# Reading an antibody interface with a DUF3892 protein

The target, a DUF3892 domain-containing protein from Flavobacterium: MTTHYYITGVWKDNQGRITDVMLHTVNNNGTFQTRGKKNNKKDVIKLIKNGKVIKTLVWDYPGWNLGAVVTYETINNEEYLRSVKDASTKNNLDNSLQMECFLD

The starting antibody Fv: VH: QVQLVQSGAEVKKPGASVKVSCKASGYTFIRFAYHWVRQAPGQGLEWMGYILPLINQTKYAQNFQDRVTMTRDTSISTAYMELSRLRSDDTAVYYCAREDLLVLGPIGMDYWGQGTTVTVSS VL: DIVMSQSPSSLSASVGDRVTITCKSSQSLYDNLFGVNKLAWYQQKPGKSPKLLIYWASTRESGVPDRFSGSGSGTDFTLTISSLQPEDFATYYCQQSKSPLTFGQGTKLEIK

Co-folded model of the target and the binder:
Amino acid sequence: MTTHYYITGVWKDNQGRITDVMLHTVNNNGTFQTRGKKNNKKDVIKLIKNGKVIKTLVWDYPGWNLGAVVTYETINNEEYLRSVKDASTKNNLDNSLQMECFLD
Amino acid sequence: QVQLVQSGAEVKKPGASVKVSCKASGYTFIRFAYHWVRQAPGQGLEWMGYILPLINQTKYAQNFQDRVTMTRDTSISTAYMELSRLRSDDTAVYYCAREDLLVLGPIGMDYWGQGTTVTVSS
Amino acid sequence: DIVMSQSPSSLSASVGDRVTITCKSSQSLYDNLFGVNKLAWYQQKPGKSPKLLIYWASTRESGVPDRFSGSGSGTDFTLTISSLQPEDFATYYCQQSKSPLTFGQGTKLEIK
């Protein structure tokens, strides 16, 4: 299964809910988009609904390690992002870099 | 117009400390990691460690672990490296260099400061 | 730590020559996640800061002339200068980013 996007960081609101992510496009032709862009939660969920595979990356100098598959969940008519458990419980969205006031 | 400007040359005695500054301009400081790399006269490049200002994370090369401290002041876009208990073999040019944080997989250090000569002599 | 071994330590060449410099790592630099080798090449002229030439073993940094190319994978890497120019006489370093950074010892390229 080919990964289409990686998430390297998140923005959260006052209640700790993810509002935006730093999203990187992955190409499979020997090129890839190295620079991420801020994407709001709704757009990311739309990508998942359209069958895109999204995974987190966890920062561990000198680079990024593979994290978890990202999905969404609906509770009380509100959609939110979450990660799917894999062999490593430390590789989830809450372990992503918090991108407070991060600007491009 | 990207600039990394380092503090000036230092002459120190053995046992002293030195603190080198690296001021960034022309881009968003916290978007990058900052490496410190030194070069003794006639020698190769030696990585000392790095700081990621966004989360104040540091990693140091093993042989500097007990003598080096890397810090930053985000309000003035400046990274610092302090080396204590100086010895004559610490005489070198000390460079700061940035690495883009938002790049998947490391692309190396795309911009370097001008270097700071530190001379340790009795 | 991953040890980086460059060869030769120095070489003499003339303008117009094709030059190759090799770099070997003690462990594979291939990253399965990104499908790249975490190896970079730098050029350093006397009295100047290093300049990034190549990253991911074969990708040229912006503004680097086409005569510079990188190749190799795993543990064996090569920097090639296809037609040496006067401004290319410098010291060249490889650097790995698979683990905490280490540099090769350098290759000094001199005028013959």
């Amino acid at each position: 299964m080919t990964t289409h996007y990686y998430i390297t960081g998140v923005w959260k609101d006052n209640q700790g809910r993810i509002t935006d992510v730093m999203l990187h496009t992955v190409n499979n032709n020997g090129t890839f988009q190295t620079r991420g862009k801020k994407n709001n939660k709704k757009d990311v969920i739309k990508l998942i609904k359209n069958g895109k595979v999204i995974k987190t990356l966890v920062w561990d100098y000198p680079g990024w390690n593979l994290g978890a598959v990202v999905t969404y969940e609906t509770i009380n008519n509100e959609e939110y992002l979450r990660s799917v458990k894999d062999a490593s419980t430390k590789n989830n969205l809450d372990n992503s870099l918090q991108m407070e006031c991060f600007l491009d | 117009q990207v600039q990394l400007v380092q503090s000036g040359a230092e002459v120190k005695k053995p046992g002293a400390s030195v603190k080198v500054s690296c001021k960034a301009s022309g881009y968003t400081f916290i978007r990058f990691a900052y490496h410190w790399v030194r070069q003794a006269p006639g020698q190769g490049l030696e990585w000392m460690g790095y700081i990621l200002p966004l989360i104040n994370q540091t990693k140091y090369a093993q042989n500097f672990q007990d003598r080096v401290t890397m810090t930053r002041d985000t309000s003035i876009s400046t990274a610092y490296m302090e080396l204590s208990r100086l010895r004559s073999d610490d005489t070198a040019v000390y460079y700061c260099a940035r690495e883009d944080l938002l790049v998947l997989g490391p692309i190396g250090m795309d911009y370097w400061g001008q270097g700071t000569t530190v001379t340790v002599s009795s | 730590d991953i040890v980086m071994s460059q060869s030769p330590s120095s070489l003499s060449a003339s303008v117009g020559d094709r030059v190759t410099i090799t770099c070997k790592s003690s462990q594979s630099l291939y990253d399965n996640l990104f499908g790249v080798n975490k190896l970079a090449w730098y050029q350093q002229k006397p009295g100047k800061s290093p300049k990034l030439l190549i990253y991911w073993a074969s990708t040229r940094e912006s503004g680097v002339p086409d005569r510079f190319s990188g190749s190799g994978s795993g543990t064996d890497f090569t920097l090639t200068i296809s037609s040496l120019q006067p401004e290319d006489f410098a010291t060249y370093y490889c650097q790995q980013s698979k683990s905490p950074l280490t540099f090769g010892q350098g290759t000094k390229l001199e005028i013959k």

The site combines target strands, carrying T8, M22, L57, W59 and W64, with loops carrying F32 to G36, Y61, M99 and F102. Binder residues are marked VH or VL and numbered sequentially along each chain; unmarked residues belong to the target. All structures and binding effects here are computed, not measured, and may be mistaken. Each step edits the reference, the best design so far.

## Step 1

Q: VL F34 rests against L57 and W64. What does F to W at position 34 do?

A: Predicted binding is about the same, so the start remains the reference. The larger ring also reaches F32, but the added contact brings no clear benefit.

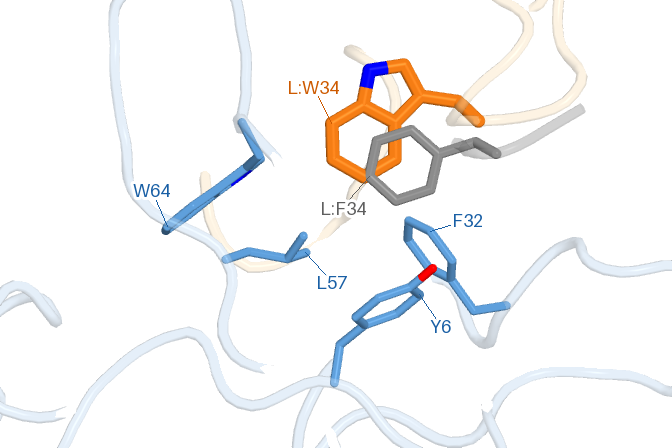
VL F to W at position 34 beside F32, L57 and W64, with the old side chain gray, the new one orange and target residues blue. Only one of the repeated predictions is pictured each time, with dashes for its possible hydrogen bonds; a bond that most other predictions lack is treated as absent in the text.

## Step 2

Q: VL K98 only grazes P62. What follows from K to V at position 98?

A: The model sees little difference, and the reference stands. Valine also just brushes P62, suggesting a peripheral position.

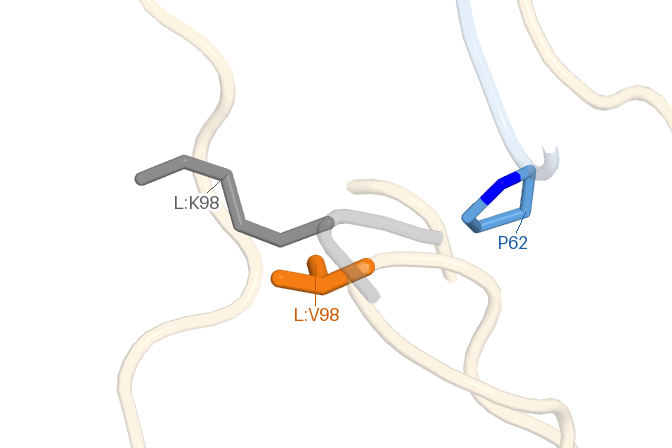
VL K to V at position 98, near P62.

## Step 3

Q: VH L102, in CDR-H3, contacts the target's M99 and F102. How does L to F at position 102 fare?

A: It is predicted to bind better and becomes the reference. Phenylalanine meets T8, M22, W64, L97 and M99, and its backbone hydrogen-bonds to that of G36. The broad ring probably fills this largely nonpolar patch more fully.

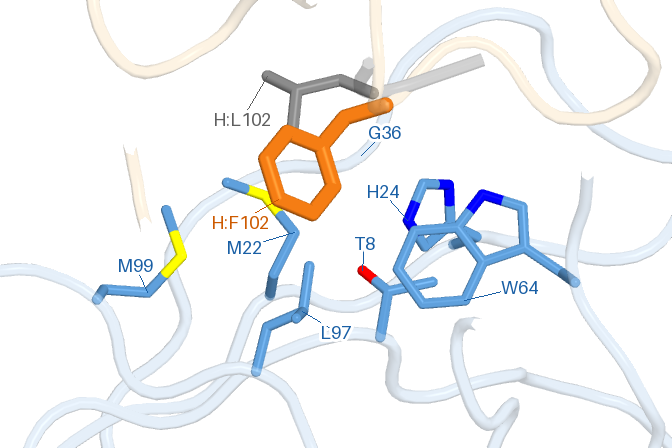
VH L to F at position 102, among T8, M22, W64 and M99.

## Step 4

Q: VH A33 has no steady contact, and VL S99 skims P62. What comes of pairing VH A to I at position 33 with VL S to G at position 99?

A: A predicted gain, and both edits carry forward. VH I33 lies against W59, while VH Y50 loses its contacts there; VL G99 still skims P62. Covering the tryptophan with a nonpolar branch may help, but neither edit is tested alone.

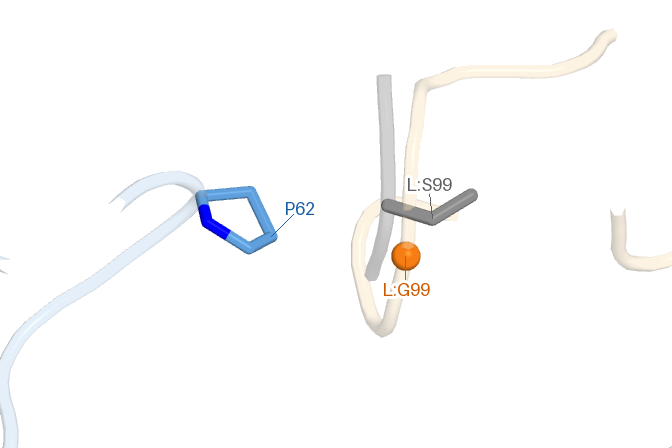
VL S to G at position 99, near P62.

## Step 5

Q: VH G105 makes no lasting target contact. What about G to P at position 105?

A: This design is more likely to bind, by the model, and takes over as reference. Proline meets F32 and may also stiffen CDR-H3, apparently outweighing some contacts lost by its neighbours.

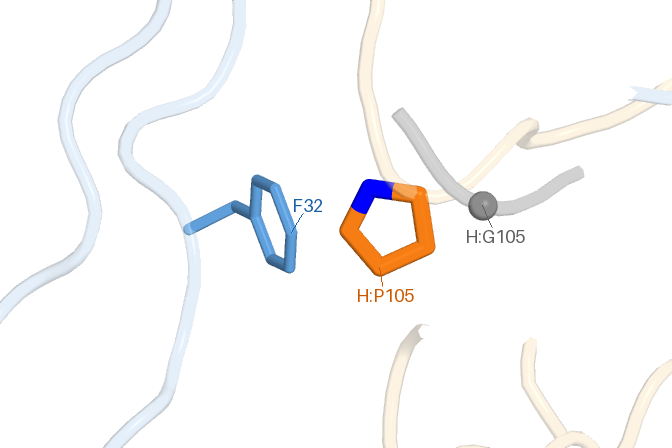
VH G to P at position 105, beside F32.

## Step 6

Q: VH I30 leans on the target's F102. What does I to T at position 30 change?

A: Little in predicted binding; the reference keeps isoleucine. Threonine holds no steady contact, so this interaction seems dispensable.

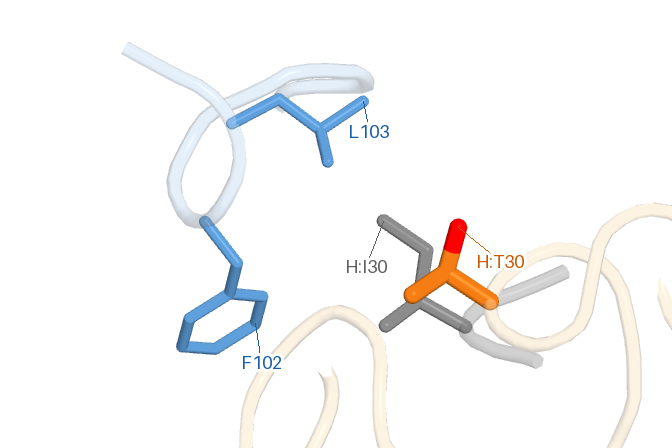
VH I to T at position 30, near the target's F102 and L103.

## Step 7

Q: VH Q57 hydrogen-bonds to W59, while VH L104 touches H24, F32 and W64 and bonds to the T34 backbone. How do Q to H at position 57 and L to I at position 104 fare together?

A: They make a poorer predicted binder and are dropped. Histidine loses the hydrogen bond, whereas isoleucine keeps leucine's contacts and adds T8 and L57. The missing bond is a plausible cause, though the two effects cannot be separated.

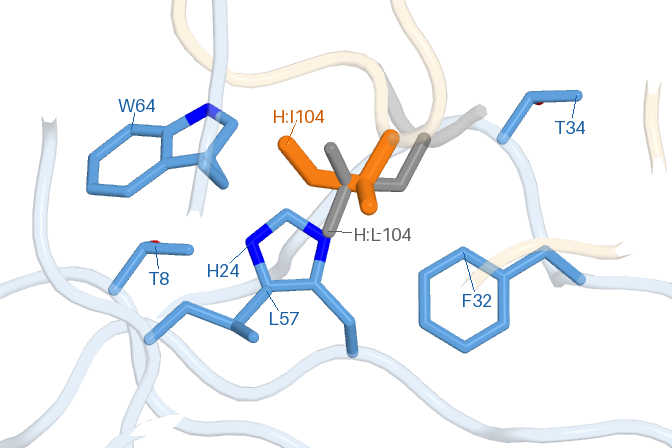
VH L to I at position 104, among H24, F32, T34 and W64.

## Step 8

Q: VL F34 now contacts F32, L57 and W64, and VL P100 contacts Y61. What results from F to W at position 34 plus P to W at position 100?

A: The prediction stays level, and neither is kept. VL W34 touches Y6 and L57, and VL W100 stays on Y61. The extra bulk seems mostly to trade one contact for another.

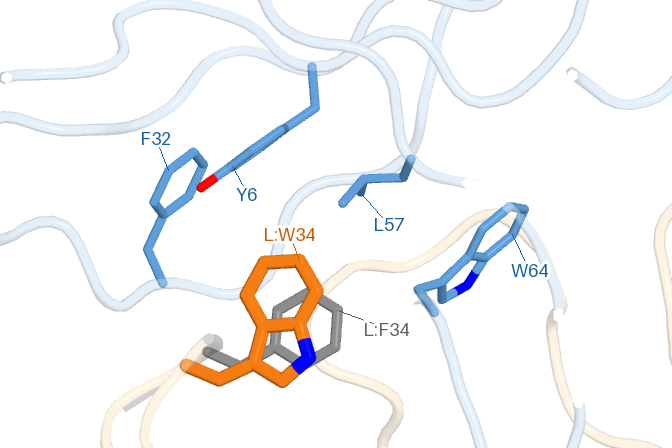
VL F to W at position 34, with Y6, F32, L57 and W64.

## Step 9

Q: VL G99 lightly brushes P62. What is the effect of G to L at position 99?

A: There is no appreciable predicted change, so glycine stays. Leucine engages P62 just as faintly, suggesting that this side chain matters little.

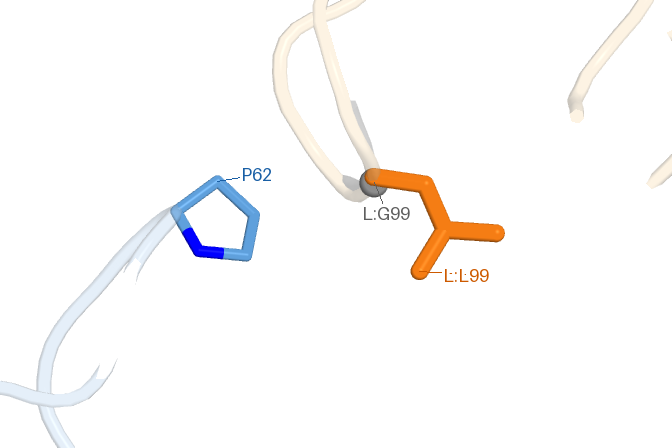
VL G to L at position 99, near P62.

## Step 10

Q: VH F102 sits against T8, M22 and M99. How does F to M at position 102 compare?

A: It is predicted to bind worse, and phenylalanine remains. Methionine retains M22, M99 and the backbone bond to G36 but loses T8. Like leucine, it probably fills the space less well than a flat, rigid ring.

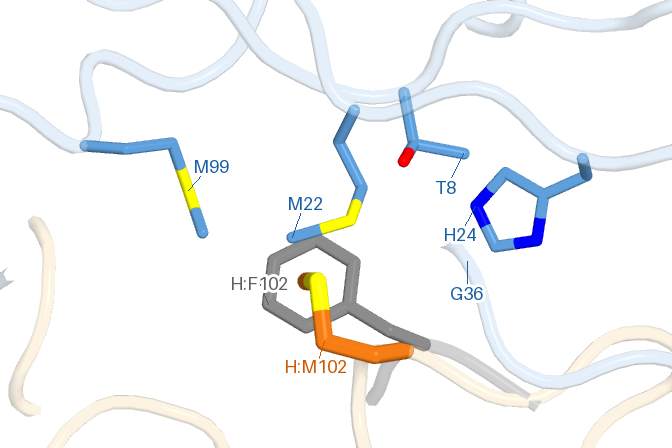
VH F to M at position 102, among T8, M22, G36 and M99.

## Step 11

Q: VH F102 covers T8, M22 and M99, and VH P105 touches F32. What happens with F to N at position 102 and P to D at position 105?

A: The predicted loss is large, and the reference holds. Asparagine contacts only R35, giving up the patch and the G36 bond, while aspartate finds no steady partner. Polar groups likely suit these greasy surfaces poorly, although each edit's share is unknown.

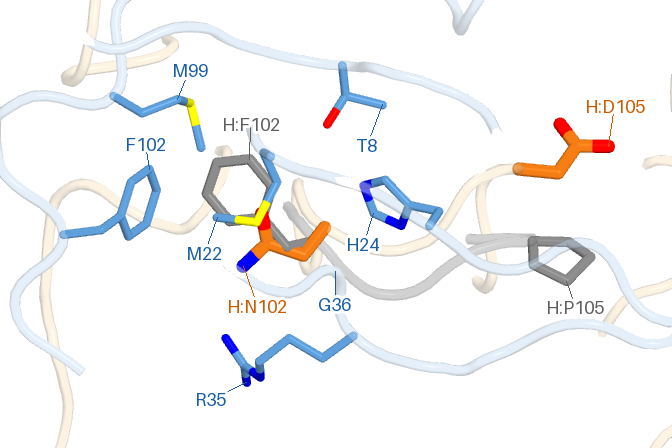
VH F to N at position 102 and P to D at position 105, with T8, M22, R35 and M99.

## Step 12

Q: VH L101 lies against W59 and W64. What does L to M at position 101 bring?

A: An equally good predicted binder, more or less, so leucine is retained. Methionine keeps both tryptophans and adds L97; either nonpolar chain appears adequate.

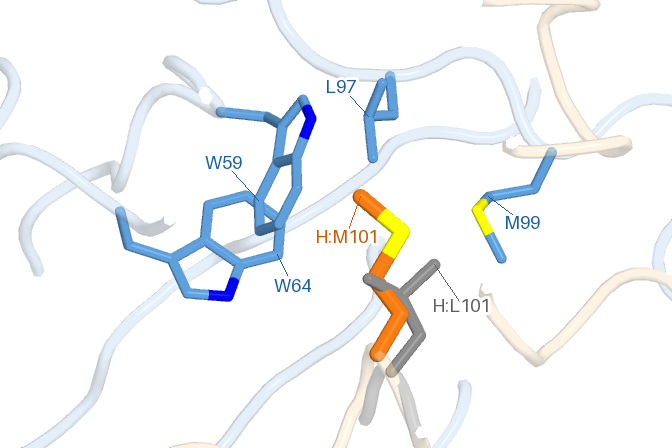
VH L to M at position 101, beside W59, W64 and L97.

## Step 13

Q: VH L54, in CDR-H2, contacts M99. Where does L to Y at position 54 lead?

A: The design is less likely to bind, by the model, and is set aside. Tyrosine leaves M99 and merely grazes E100, and VH I30 loses the target's F102. The ring may be too bulky for leucine's place.

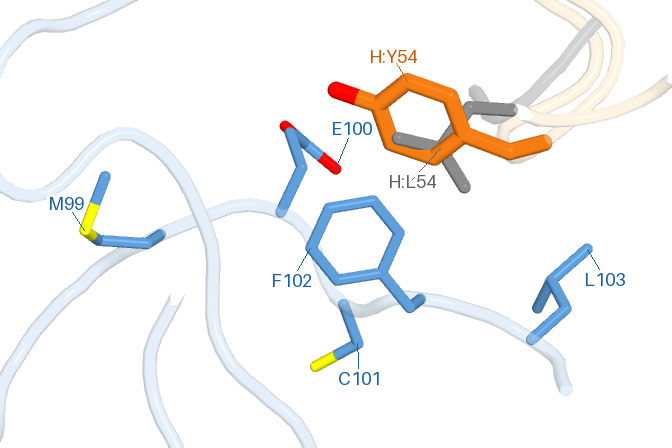
VH L to Y at position 54, near the target's M99, E100 and F102.

## Step 14

Q: VH R31 makes glancing contact with the target's W11, M22 and F102. How does R to I at position 31 fare?

A: Predicted binding hardly moves, and arginine stays. Isoleucine settles against L103, a contact that seems to add little.

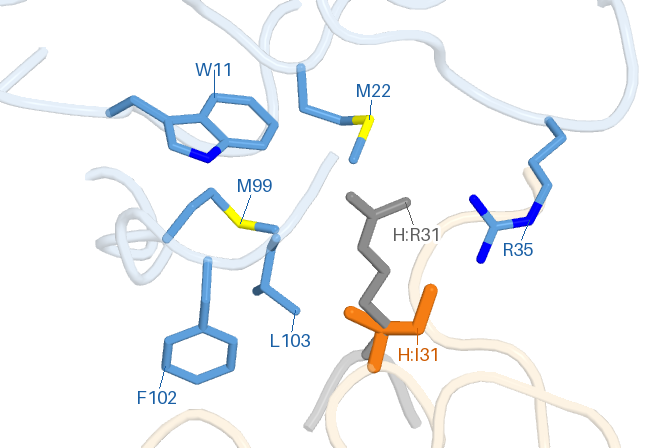
VH R to I at position 31, with W11, M22 and L103.

## Step 15

Q: VH R31 has those same faint contacts, and VH V103 rests on R35. What do R to D at position 31 and V to I at position 103 do together?

A: The model rates the pair about even with the reference, which is unchanged. Aspartate forms a salt bridge with R35, and isoleucine keeps valine's contact. The contacts do not explain why the new charge pair yields no gain.

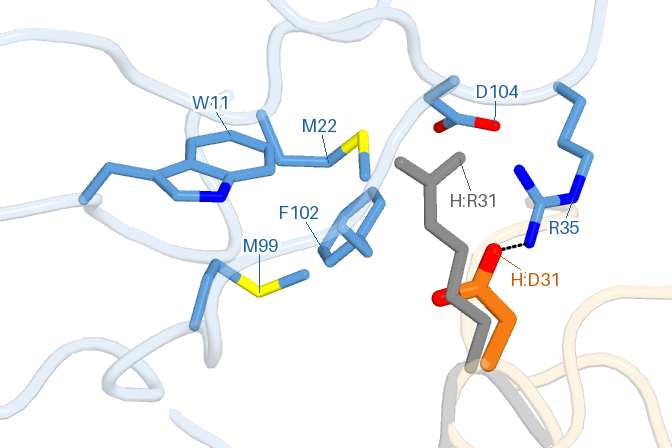
VH R to D at position 31, with W11, M22 and R35.

## What the predictions favor

The best design overall is the reference from step 5: VH: QVQLVQSGAEVKKPGASVKVSCKASGYTFIRFIYHWVRQAPGQGLEWMGYILPLINQTKYAQNFQDRVTMTRDTSISTAYMELSRLRSDDTAVYYCAREDLFVLPPIGMDYWGQGTTVTVSS VL: DIVMSQSPSSLSASVGDRVTITCKSSQSLYDNLFGVNKLAWYQQKPGKSPKLLIYWASTRESGVPDRFSGSGSGTDFTLTISSLQPEDFATYYCQQSKGPLTFGQGTKLEIK

It carries VH I33, VH F102, VH P105 and VL G99. It is predicted to bind far better than the start, with moderate confidence in the modelled interface.

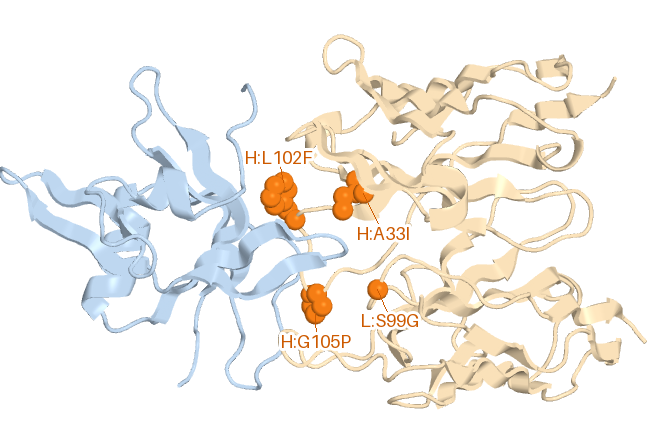
The final complex, with the target pale blue, the binder pale orange and side chains that differ from the start as orange spheres.

The predictions favor a largely nonpolar CDR-H3: an aromatic ring at VH 102 against T8, M22 and M99, proline at VH 105 against F32, and leucine or methionine at VH 101 against W59 and W64. Backbone bonds to T34 and G36 and a salt bridge from VH D100 to R35 accompany this packing.

Around that loop, the favored design places VH L54 on M99, and VH I33 and the hydrogen-bonding VH Q57 on W59, though those last two are varied only in paired edits. Aromatic VH W47 and VH Y50 meet Y61, while nonpolar VL L33 and VL F34 cover L57.

The models argue against smaller aliphatic chains at VH 102, polar residues at VH 102 and 105 together, and tyrosine at VH 54. Extra bulk at VL 34 and new contacts at VH 31 offer no clear predicted benefit.